# Antibody Fv variants against a SnoaL-like domain-containing protein

The target is a bacterial SnoaL-like domain-containing protein: MMNTTTLDRYFDLFDASRTDEKAFDDLISLFSDEITFVLNGQEQHGIDAWKQFVRMVFTANQDIKHMYAGWVPSETGDTMETRWAVCGKSADGSVFTQDGTDIARLNADGKIVYLANVPDDTAMFNQYND

The starting Fv, numbered sequentially along each chain, is: VH: QVQLQESGPGLVKPSETLSLTCTVSGFSVSGDFWHWVRQAPGKGLEWLGVIVGLAVTKYNTPFTSRLTISVDTSKNQFSLKLSSVTAADTAVYYCAREEEGYFDHWGQGTLVTVSS VL: EIVLTQSPDFQSVTPKEKVTITCRASQSVRLYLHWYQQKPDQSPKLLIKHATTLESGIPSRFSGSGSGTDFTLTINSLEAEDAATYYCQQSYSTPFTFGQGTKLEIK

This is the structural model for those sequences.
Amino acid sequence: MMNTTTLDRYFDLFDASRTDEKAFDDLISLFSDEITFVLNGQEQHGIDAWKQFVRMVFTANQDIKHMYAGWVPSETGDTMETRWAVCGKSADGSVFTQDGTDIARLNADGKIVYLANVPDDTAMFNQYND
Amino acid sequence: QVQLQESGPGLVKPSETLSLTCTVSGFSVSGDFWHWVRQAPGKGLEWLGVIVGLAVTKYNTPFTSRLTISVDTSKNQFSLKLSSVTAADTAVYYCAREEEGYFDHWGQGTLVTVSS
Amino acid sequence: EIVLTQSPDFQSVTPKEKVTITCRASQSVRLYLHWYQQKPDQSPKLLIKHATTLESGIPSRFSGSGSGTDFTLTINSLEAEDAATYYCQQSYSTPFTFGQGTKLEIK
């Protein structure tokens, strides 16, 4: 099994970043400055875009928490993937749950250089396009 | 170091509500994912549901109308209520901690018998 | 819902023999398949996580293999204490589901 130490911290740091600026700094430190991330098939680039996305998720949701099933090698061989379940409360107070898959690649320094978030319900990201 | 202990009445009358509490020690109940699993006598394991955060739950489909899972952070506990019980709900009830998809910590289980 | 079907339901076994138990999923669960041992009047005990990873403190005679839909738990040299019921469980998607169980008894 590939070393997953960086990836094992991702979801906990993501969730904690809503209210803890040190957790946010620690989350960002897991990533290459030149991160490519994919949200429901659409690529975005760079650590500043990633920071903006994380802040937008917390703006759209009063609370959010991720379960994840564990990082395992993808079929492609150079990525790791995990199933996740997110539970959240939207800004309007409605409660939701979703399942999906994250796919990640690390560079030689152990930084995340690629992250794709693929929800099972492809409409999930519609709330962030406004 | 994480320990889970189920508590509650062992006998419940049909049509009433089964109510159980899981006391968590060695870890904060708000910091993880807490599940209920049951096992009817001589039968296999059945996942009932999970609670995440303060109020967000996912229940197994047959139980969506009858099951409530809740958290009490002041007592470091989470609880199960199953309404309108029948003899089919007689089982050993386990609380469990989930990590990365598997259950690494289980309570010792408590038998609940539904009988007149 | 993902159905897990174990085989056999029951097996009478001799100490020191190699024992295999299979679990077949109704759709791919990738590597998200876990194995538990349950002795009478005890809670389940995790043996194998993510198909192949031995849980800390579990004897090395236990091993797991497989991915996708077909999984195997192997006990390489059965001990008398291994008489128990064994369950597979998937965490690929909610609801989490268990196999129906495989009971091993000593001859």

All structures and binding effects here are computed, and would need experiments to confirm them.

1. The first mutant carries VH V52L in CDR-H2. The starting design cannot be placed reliably on the target, so Val52 has no assignable contacts. Relative to the start, predicted binding improves. Leu52 rests against target Met67, suggesting that the longer side chain better reaches a hydrophobic partner. The mutation is kept.

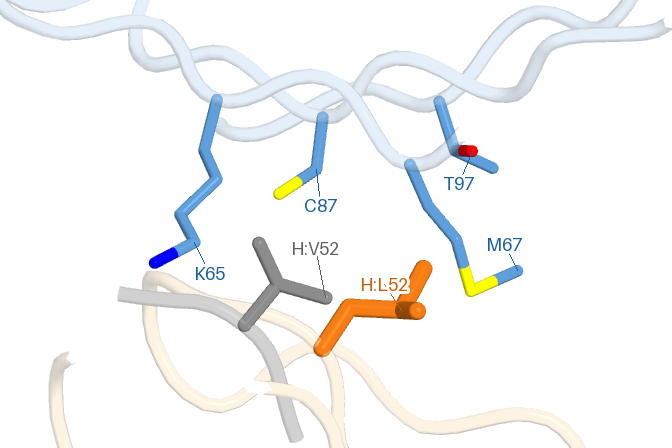
VH V52L with target Lys65, Met67, Cys87 and Thr97; the old side chain is gray, the new one orange and the target blue. Here and below, any dashes link polar atoms that lie close in one sampled model; only those that persist from model to model count as bonds in the text.

2. VH G101L replaces a CDR-H3 glycine that only grazes target Tyr68 and Ala69. This mutation strengthens modelled binding and is carried forward. Leu101 lies against target Met67, Tyr68 and Ala69. The added nonpolar contact probably helps, although CDR-H2 also rearranges its contacts.

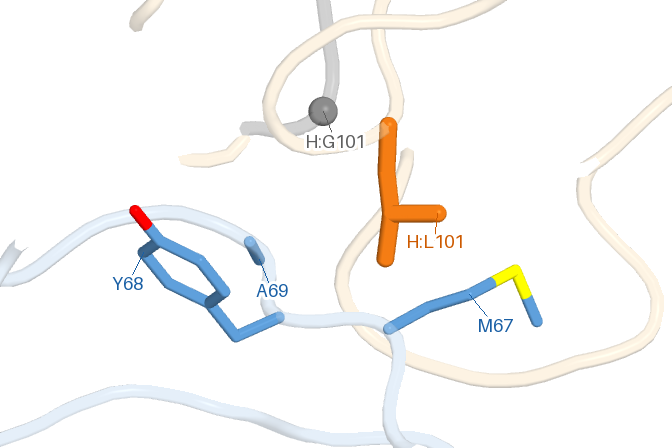
VH G101L with target Met67, Tyr68 and Ala69.

3. This mutant combines VH G53Y, VH E100K and VL P95L. Gly53 and Pro95 make no consistent contact, while Glu100 lies along target Tyr68 to Gly70, near the like-charged Asp8. Together, the mutations undermine the predicted interaction and are dropped. The pose shifts, and Tyr53 hydrogen-bonds to target Asp63, but Lys100 touches only Tyr68, forming no salt bridge with Asp8. Leu95 makes no steady contact.

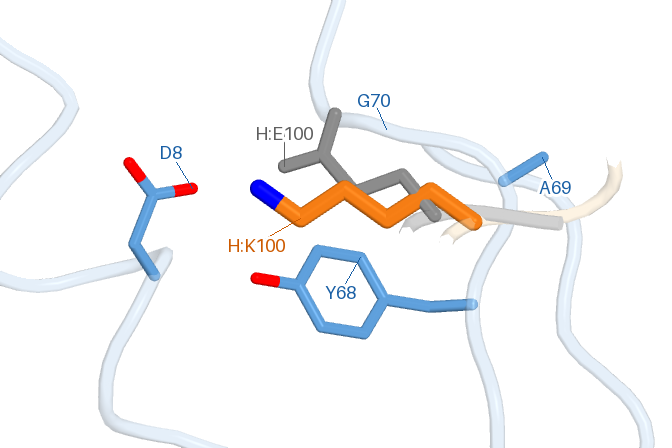
VH E100K with target Asp8, Tyr68, Ala69 and Gly70.

4. VH G53Y now appears alone, replacing the glycine that lacks a target partner. Following this mutation, the modelled complex shows severely impaired binding, so Gly53 stays. No reliable pose emerges. The bulky ring may be hard to accommodate with the other loops as they stand.

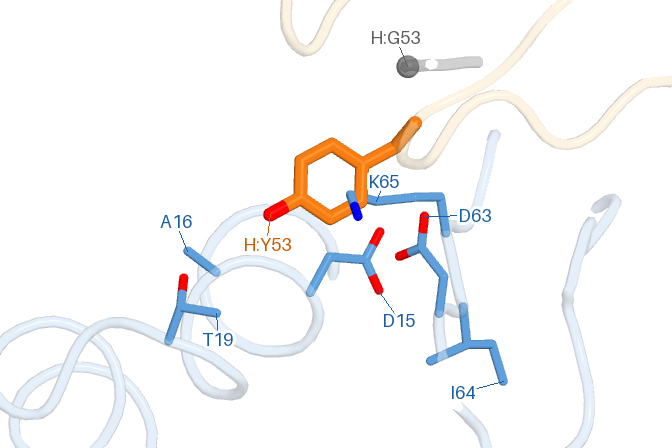
VH G53Y laid onto the earlier pose, near target Asp15, Asp63, Ile64 and Lys65.

5. VH F33S joins VH G53Y and E100K, removing a CDR-H1 ring that contacts target Lys65, His66 and Met67. Predicted affinity stays about level with the best design so far, which is retained. In a shifted pose, Ser33 only brushes target Met67, Tyr53 hydrogen-bonds to Asp63, and Lys100 meets Ala69. Gains in CDR-H2 may offset the contacts lost around Met67.

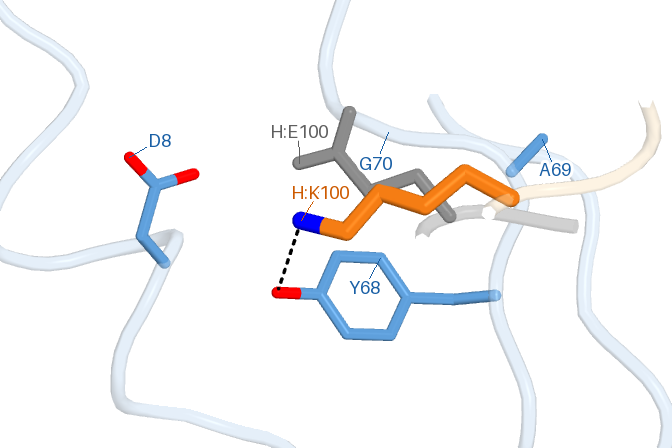
VH E100K beside target Asp8 and Tyr68 to Gly70.

6. Next come VH F33V, VH V56I and VL Y92I. Phe33 covers target Lys65 to Met67, Val56 touches target Asp63, Cys87 and Gly88, and Tyr92 holds target Arg83 through packing and a backbone hydrogen bond. The prediction is a large regression, and none is kept. With no dependable pose, the cause is unclear, though losing two aromatic surfaces is plausibly costly.

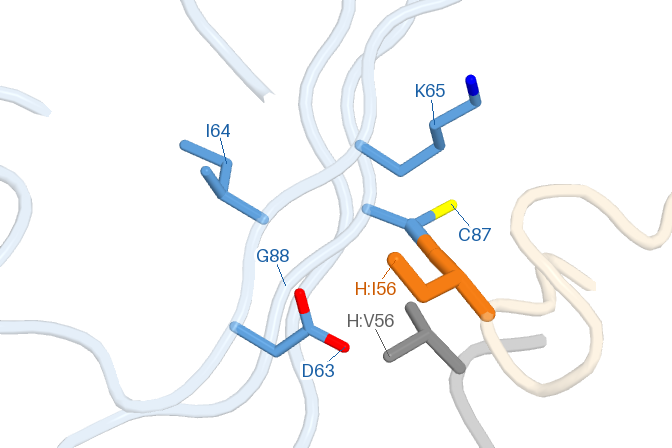
VH V56I with target Asp63, Lys65, Cys87 and Gly88.

7. VH G53Y and E100K are paired with VH L101G, which removes the leucine lying on target Met67, Tyr68 and Ala69. Relative to the best design so far, predicted binding improves greatly, and all three are carried forward. The pose shifts. Tyr53 hydrogen-bonds to target Asp63 and leans on Lys65 and Cys87. Lys100 forms a salt bridge with target Asp8 and a hydrogen bond to Tyr68, replacing charge repulsion with attraction. Gly101 hardly touches the target. Since the same tyrosine and lysine bring no gain in the mutants retaining Leu101, glycine probably gives CDR-H3 the room or flexibility to seat the lysine.

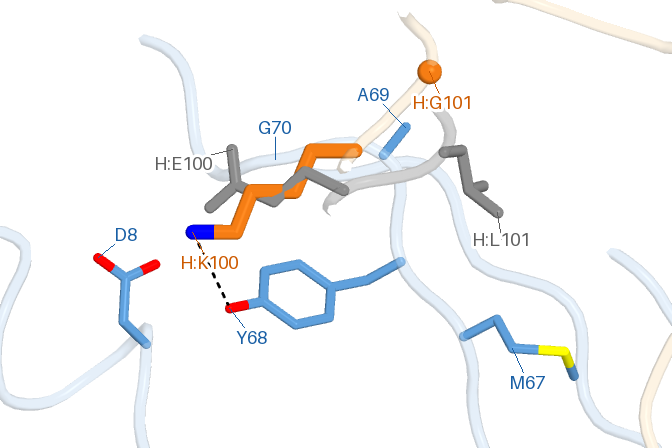
VH E100K and L101G with target Asp8 and Met67 to Gly70.

8. VH K100F replaces the partner of target Asp8, while VL S28N and S93Y replace serines that skim target Glu75 and Arg83, respectively. The combination weakens computed binding and is set aside. Asn28 gains a hydrogen bond to Glu75, and Tyr93 settles against Arg83. Phe100 still covers target Tyr68 to Gly70, but the loss of lysine's polar bonds probably outweighs those gains.

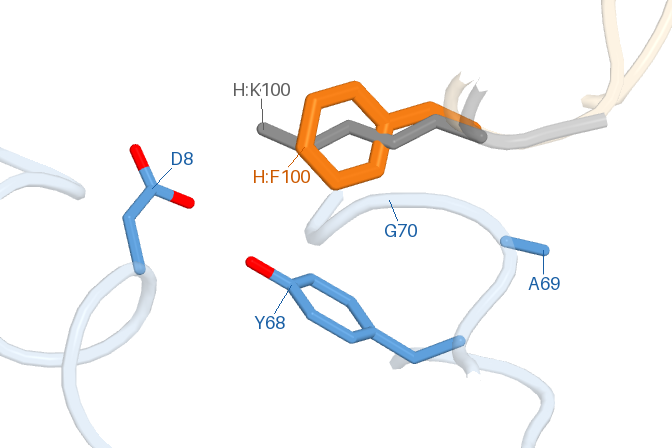
VH K100F with target Asp8, Tyr68, Ala69 and Gly70.

9. VH V56R changes a valine that now sits against target Cys87 and Thr97. The predicted interaction is undermined, so valine stays. Arg56 reaches target Cys87 and Val95 and hydrogen-bonds to Thr97. These contacts do not explain the loss; perhaps confining a long, charged side chain costs more than they return.

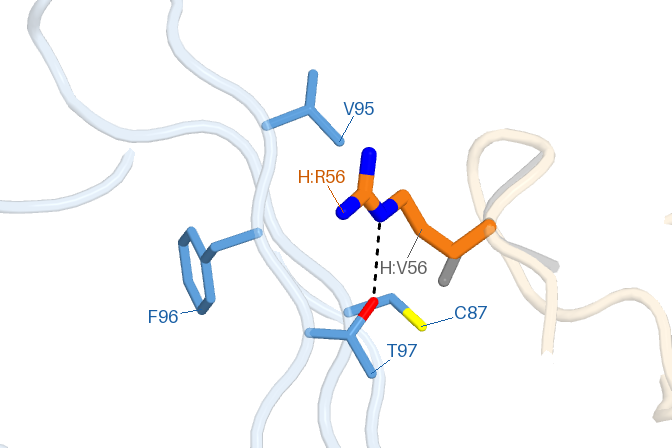
VH V56R with target Cys87, Val95, Phe96 and Thr97.

10. VL P95L alone changes a CDR-L3 proline with no lasting target contact. Following the mutation, the modelled complex shows essentially unchanged binding, and proline is retained. Leu95 also finds no partner. Elsewhere, VL Thr94 gains a hydrogen bond to target Asp99 while VH Lys100 loses one to Tyr68, possibly an even trade.

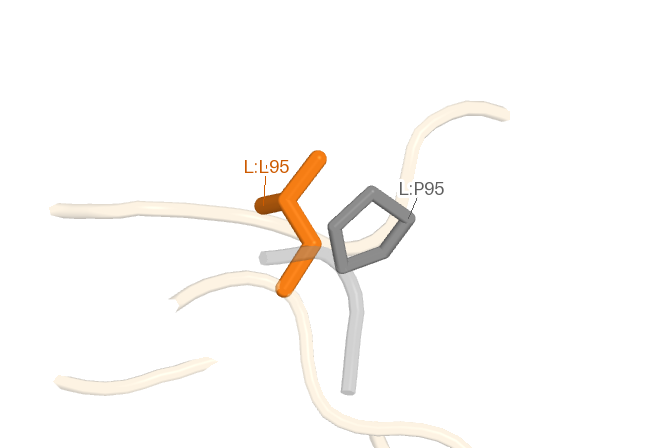
VL P95L, with no target residue close enough to draw.

11. This mutant carries VH L54K, VH V56L and VL H50E. Leu54 touches target Gly88, Val56 meets target Cys87 and Thr97, and His50 contacts target Val72 and hydrogen-bonds to the Ala69 backbone. Predicted affinity is sharply diminished, and the set is discarded. Leu56 makes broad contact in a shifted pose, but Lys54 and Glu50 scarcely reach the target, and VH Tyr53 and Lys100 lose hydrogen bonds. The new charges may suit these sites poorly, though no mutation is isolated.

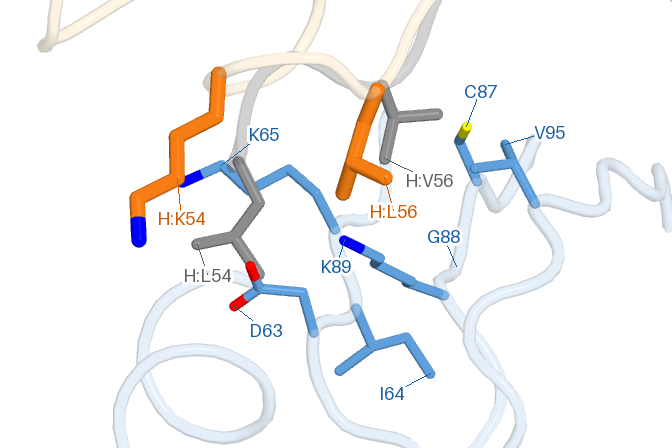
VH V56L and L54K near target Asp63, Lys65, Cys87 and Gly88, with the old binder laid onto the new pose.

12. VH Y53K, VL Y32M and VL Y92H replace three tyrosines. Tyr53 engages target Asp63, Lys65 and Cys87, and Tyr92 engages target Arg83. Tyr32 nestles among target Ala69, Val72 and Arg83, hydrogen-bonding to the backbones of Gly70, Glu81 and Arg83. The computed result is a large regression, so the tyrosines stay. No trustworthy pose remains, probably because ring packing and hydroxyl bonds disappear together.

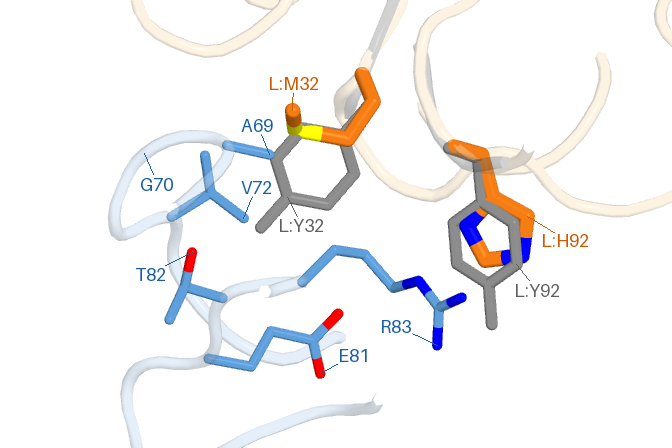
VL Y32M and Y92H laid onto the earlier pose, with target Gly70, Val72, Glu81 and Arg83.

13. VL L31M changes a CDR-L1 leucine resting on target Val72. Relative to the best design so far, predicted binding is about unchanged, and leucine is kept. Met31 preserves the contact, suggesting that a similarly sized hydrophobic side chain serves as well.

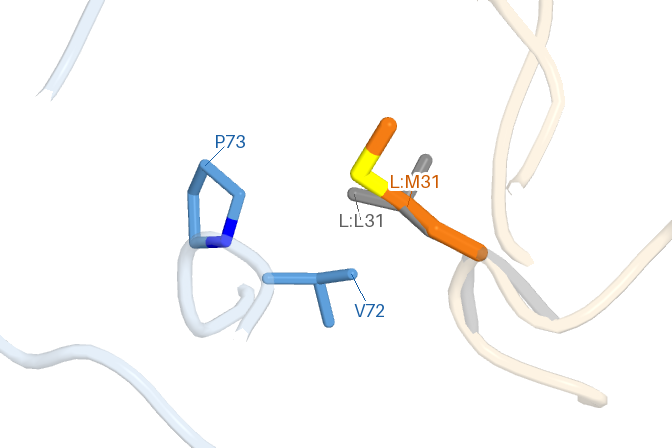
VL L31M with target Val72 and Pro73.

14. VL L31A shortens that same leucine beside target Val72. The mutation weakens modelled binding and is not adopted. Ala31 still touches Val72, but its methyl group probably buries less surface than leucine or methionine does.

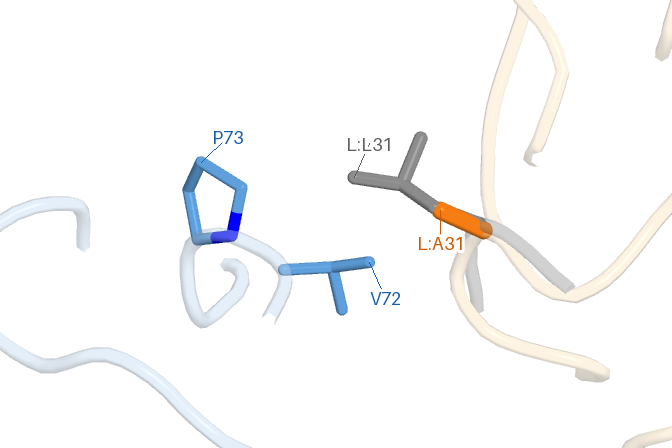
VL L31A with target Val72 and Pro73.

15. VH G31R replaces a CDR-H1 glycine in glancing contact with target Lys65. The predicted interaction is largely undisturbed, and glycine stays. Arg31 makes equally little contact, so its side chain probably points toward solvent.

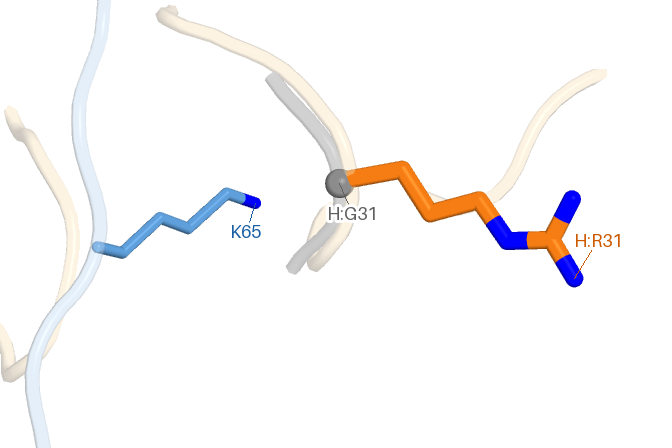
VH G31R with target Lys65.

16. VH K100N changes the lysine bonded to target Asp8 and Tyr68. Following this mutation, the modelled complex shows impaired binding, so lysine remains. Asn100 hydrogen-bonds to the target Tyr68 backbone and touches Ala69 and Gly70. Like phenylalanine, it cannot form the salt bridge, which points to positive charge as the useful feature here.

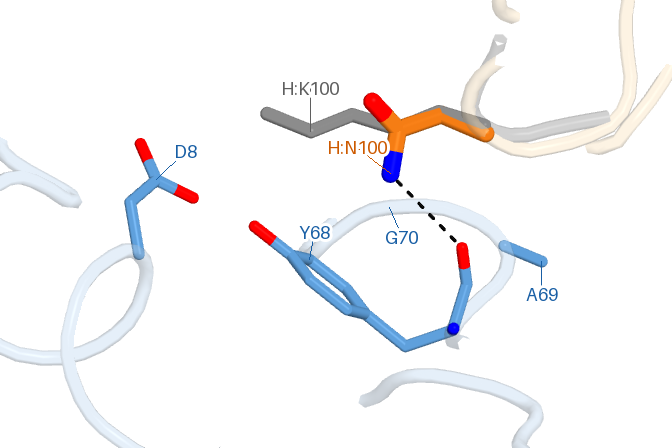
VH K100N with target Asp8, Tyr68, Ala69 and Gly70.

The best design overall is mutant 7, which differs from the start by VH V52L, G53Y and E100K and is predicted to bind far better: VH: QVQLQESGPGLVKPSETLSLTCTVSGFSVSGDFWHWVRQAPGKGLEWLGVILYLAVTKYNTPFTSRLTISVDTSKNQFSLKLSSVTAADTAVYYCAREEKGYFDHWGQGTLVTVSS VL: EIVLTQSPDFQSVTPKEKVTITCRASQSVRLYLHWYQQKPDQSPKLLIKHATTLESGIPSRFSGSGSGTDFTLTINSLEAEDAATYYCQQSYSTPFTFGQGTKLEIK

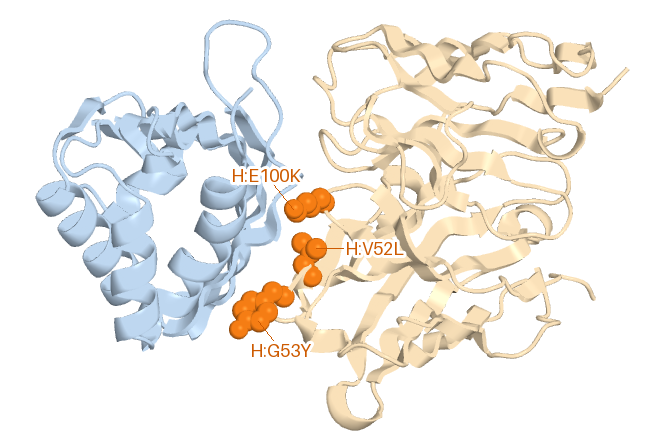
The final complex, with the target pale blue, the binder pale orange and side chains that differ from the start as orange spheres.

Against this target, the predictions favor lysine at VH 100 to pair with target Asp8, alongside glycine at VH 101. In that setting, tyrosine at VH 53 supplies a ring for target Lys65 and Cys87 and a hydrogen bond to Asp63. The hydrophobic VH residues Phe33, Leu52, Leu54 and Val56 cover target Met67, Cys87, Gly88 and Thr97, while VH Lys58 pairs with target Asp99.

In VL, the favored interface keeps Tyr32 and His50 for hydrogen bonds to the target backbone, Tyr92 against target Arg83, and Arg30 for salt bridges with target Glu75 and Glu81. VL 31 prefers a leucine-sized hydrophobic side chain over target Val72.

The predictions argue against losing the positive charge at VH 100, placing arginine at VH 56, shrinking VL 31 to alanine, or removing several interface aromatics at once. New charges at VH 54 and VL 50 are suspect, though tested only in combination. Bulk also depends on context: leucine at VH 101 helps an early design, but is best avoided alongside VH Tyr53 and Lys100.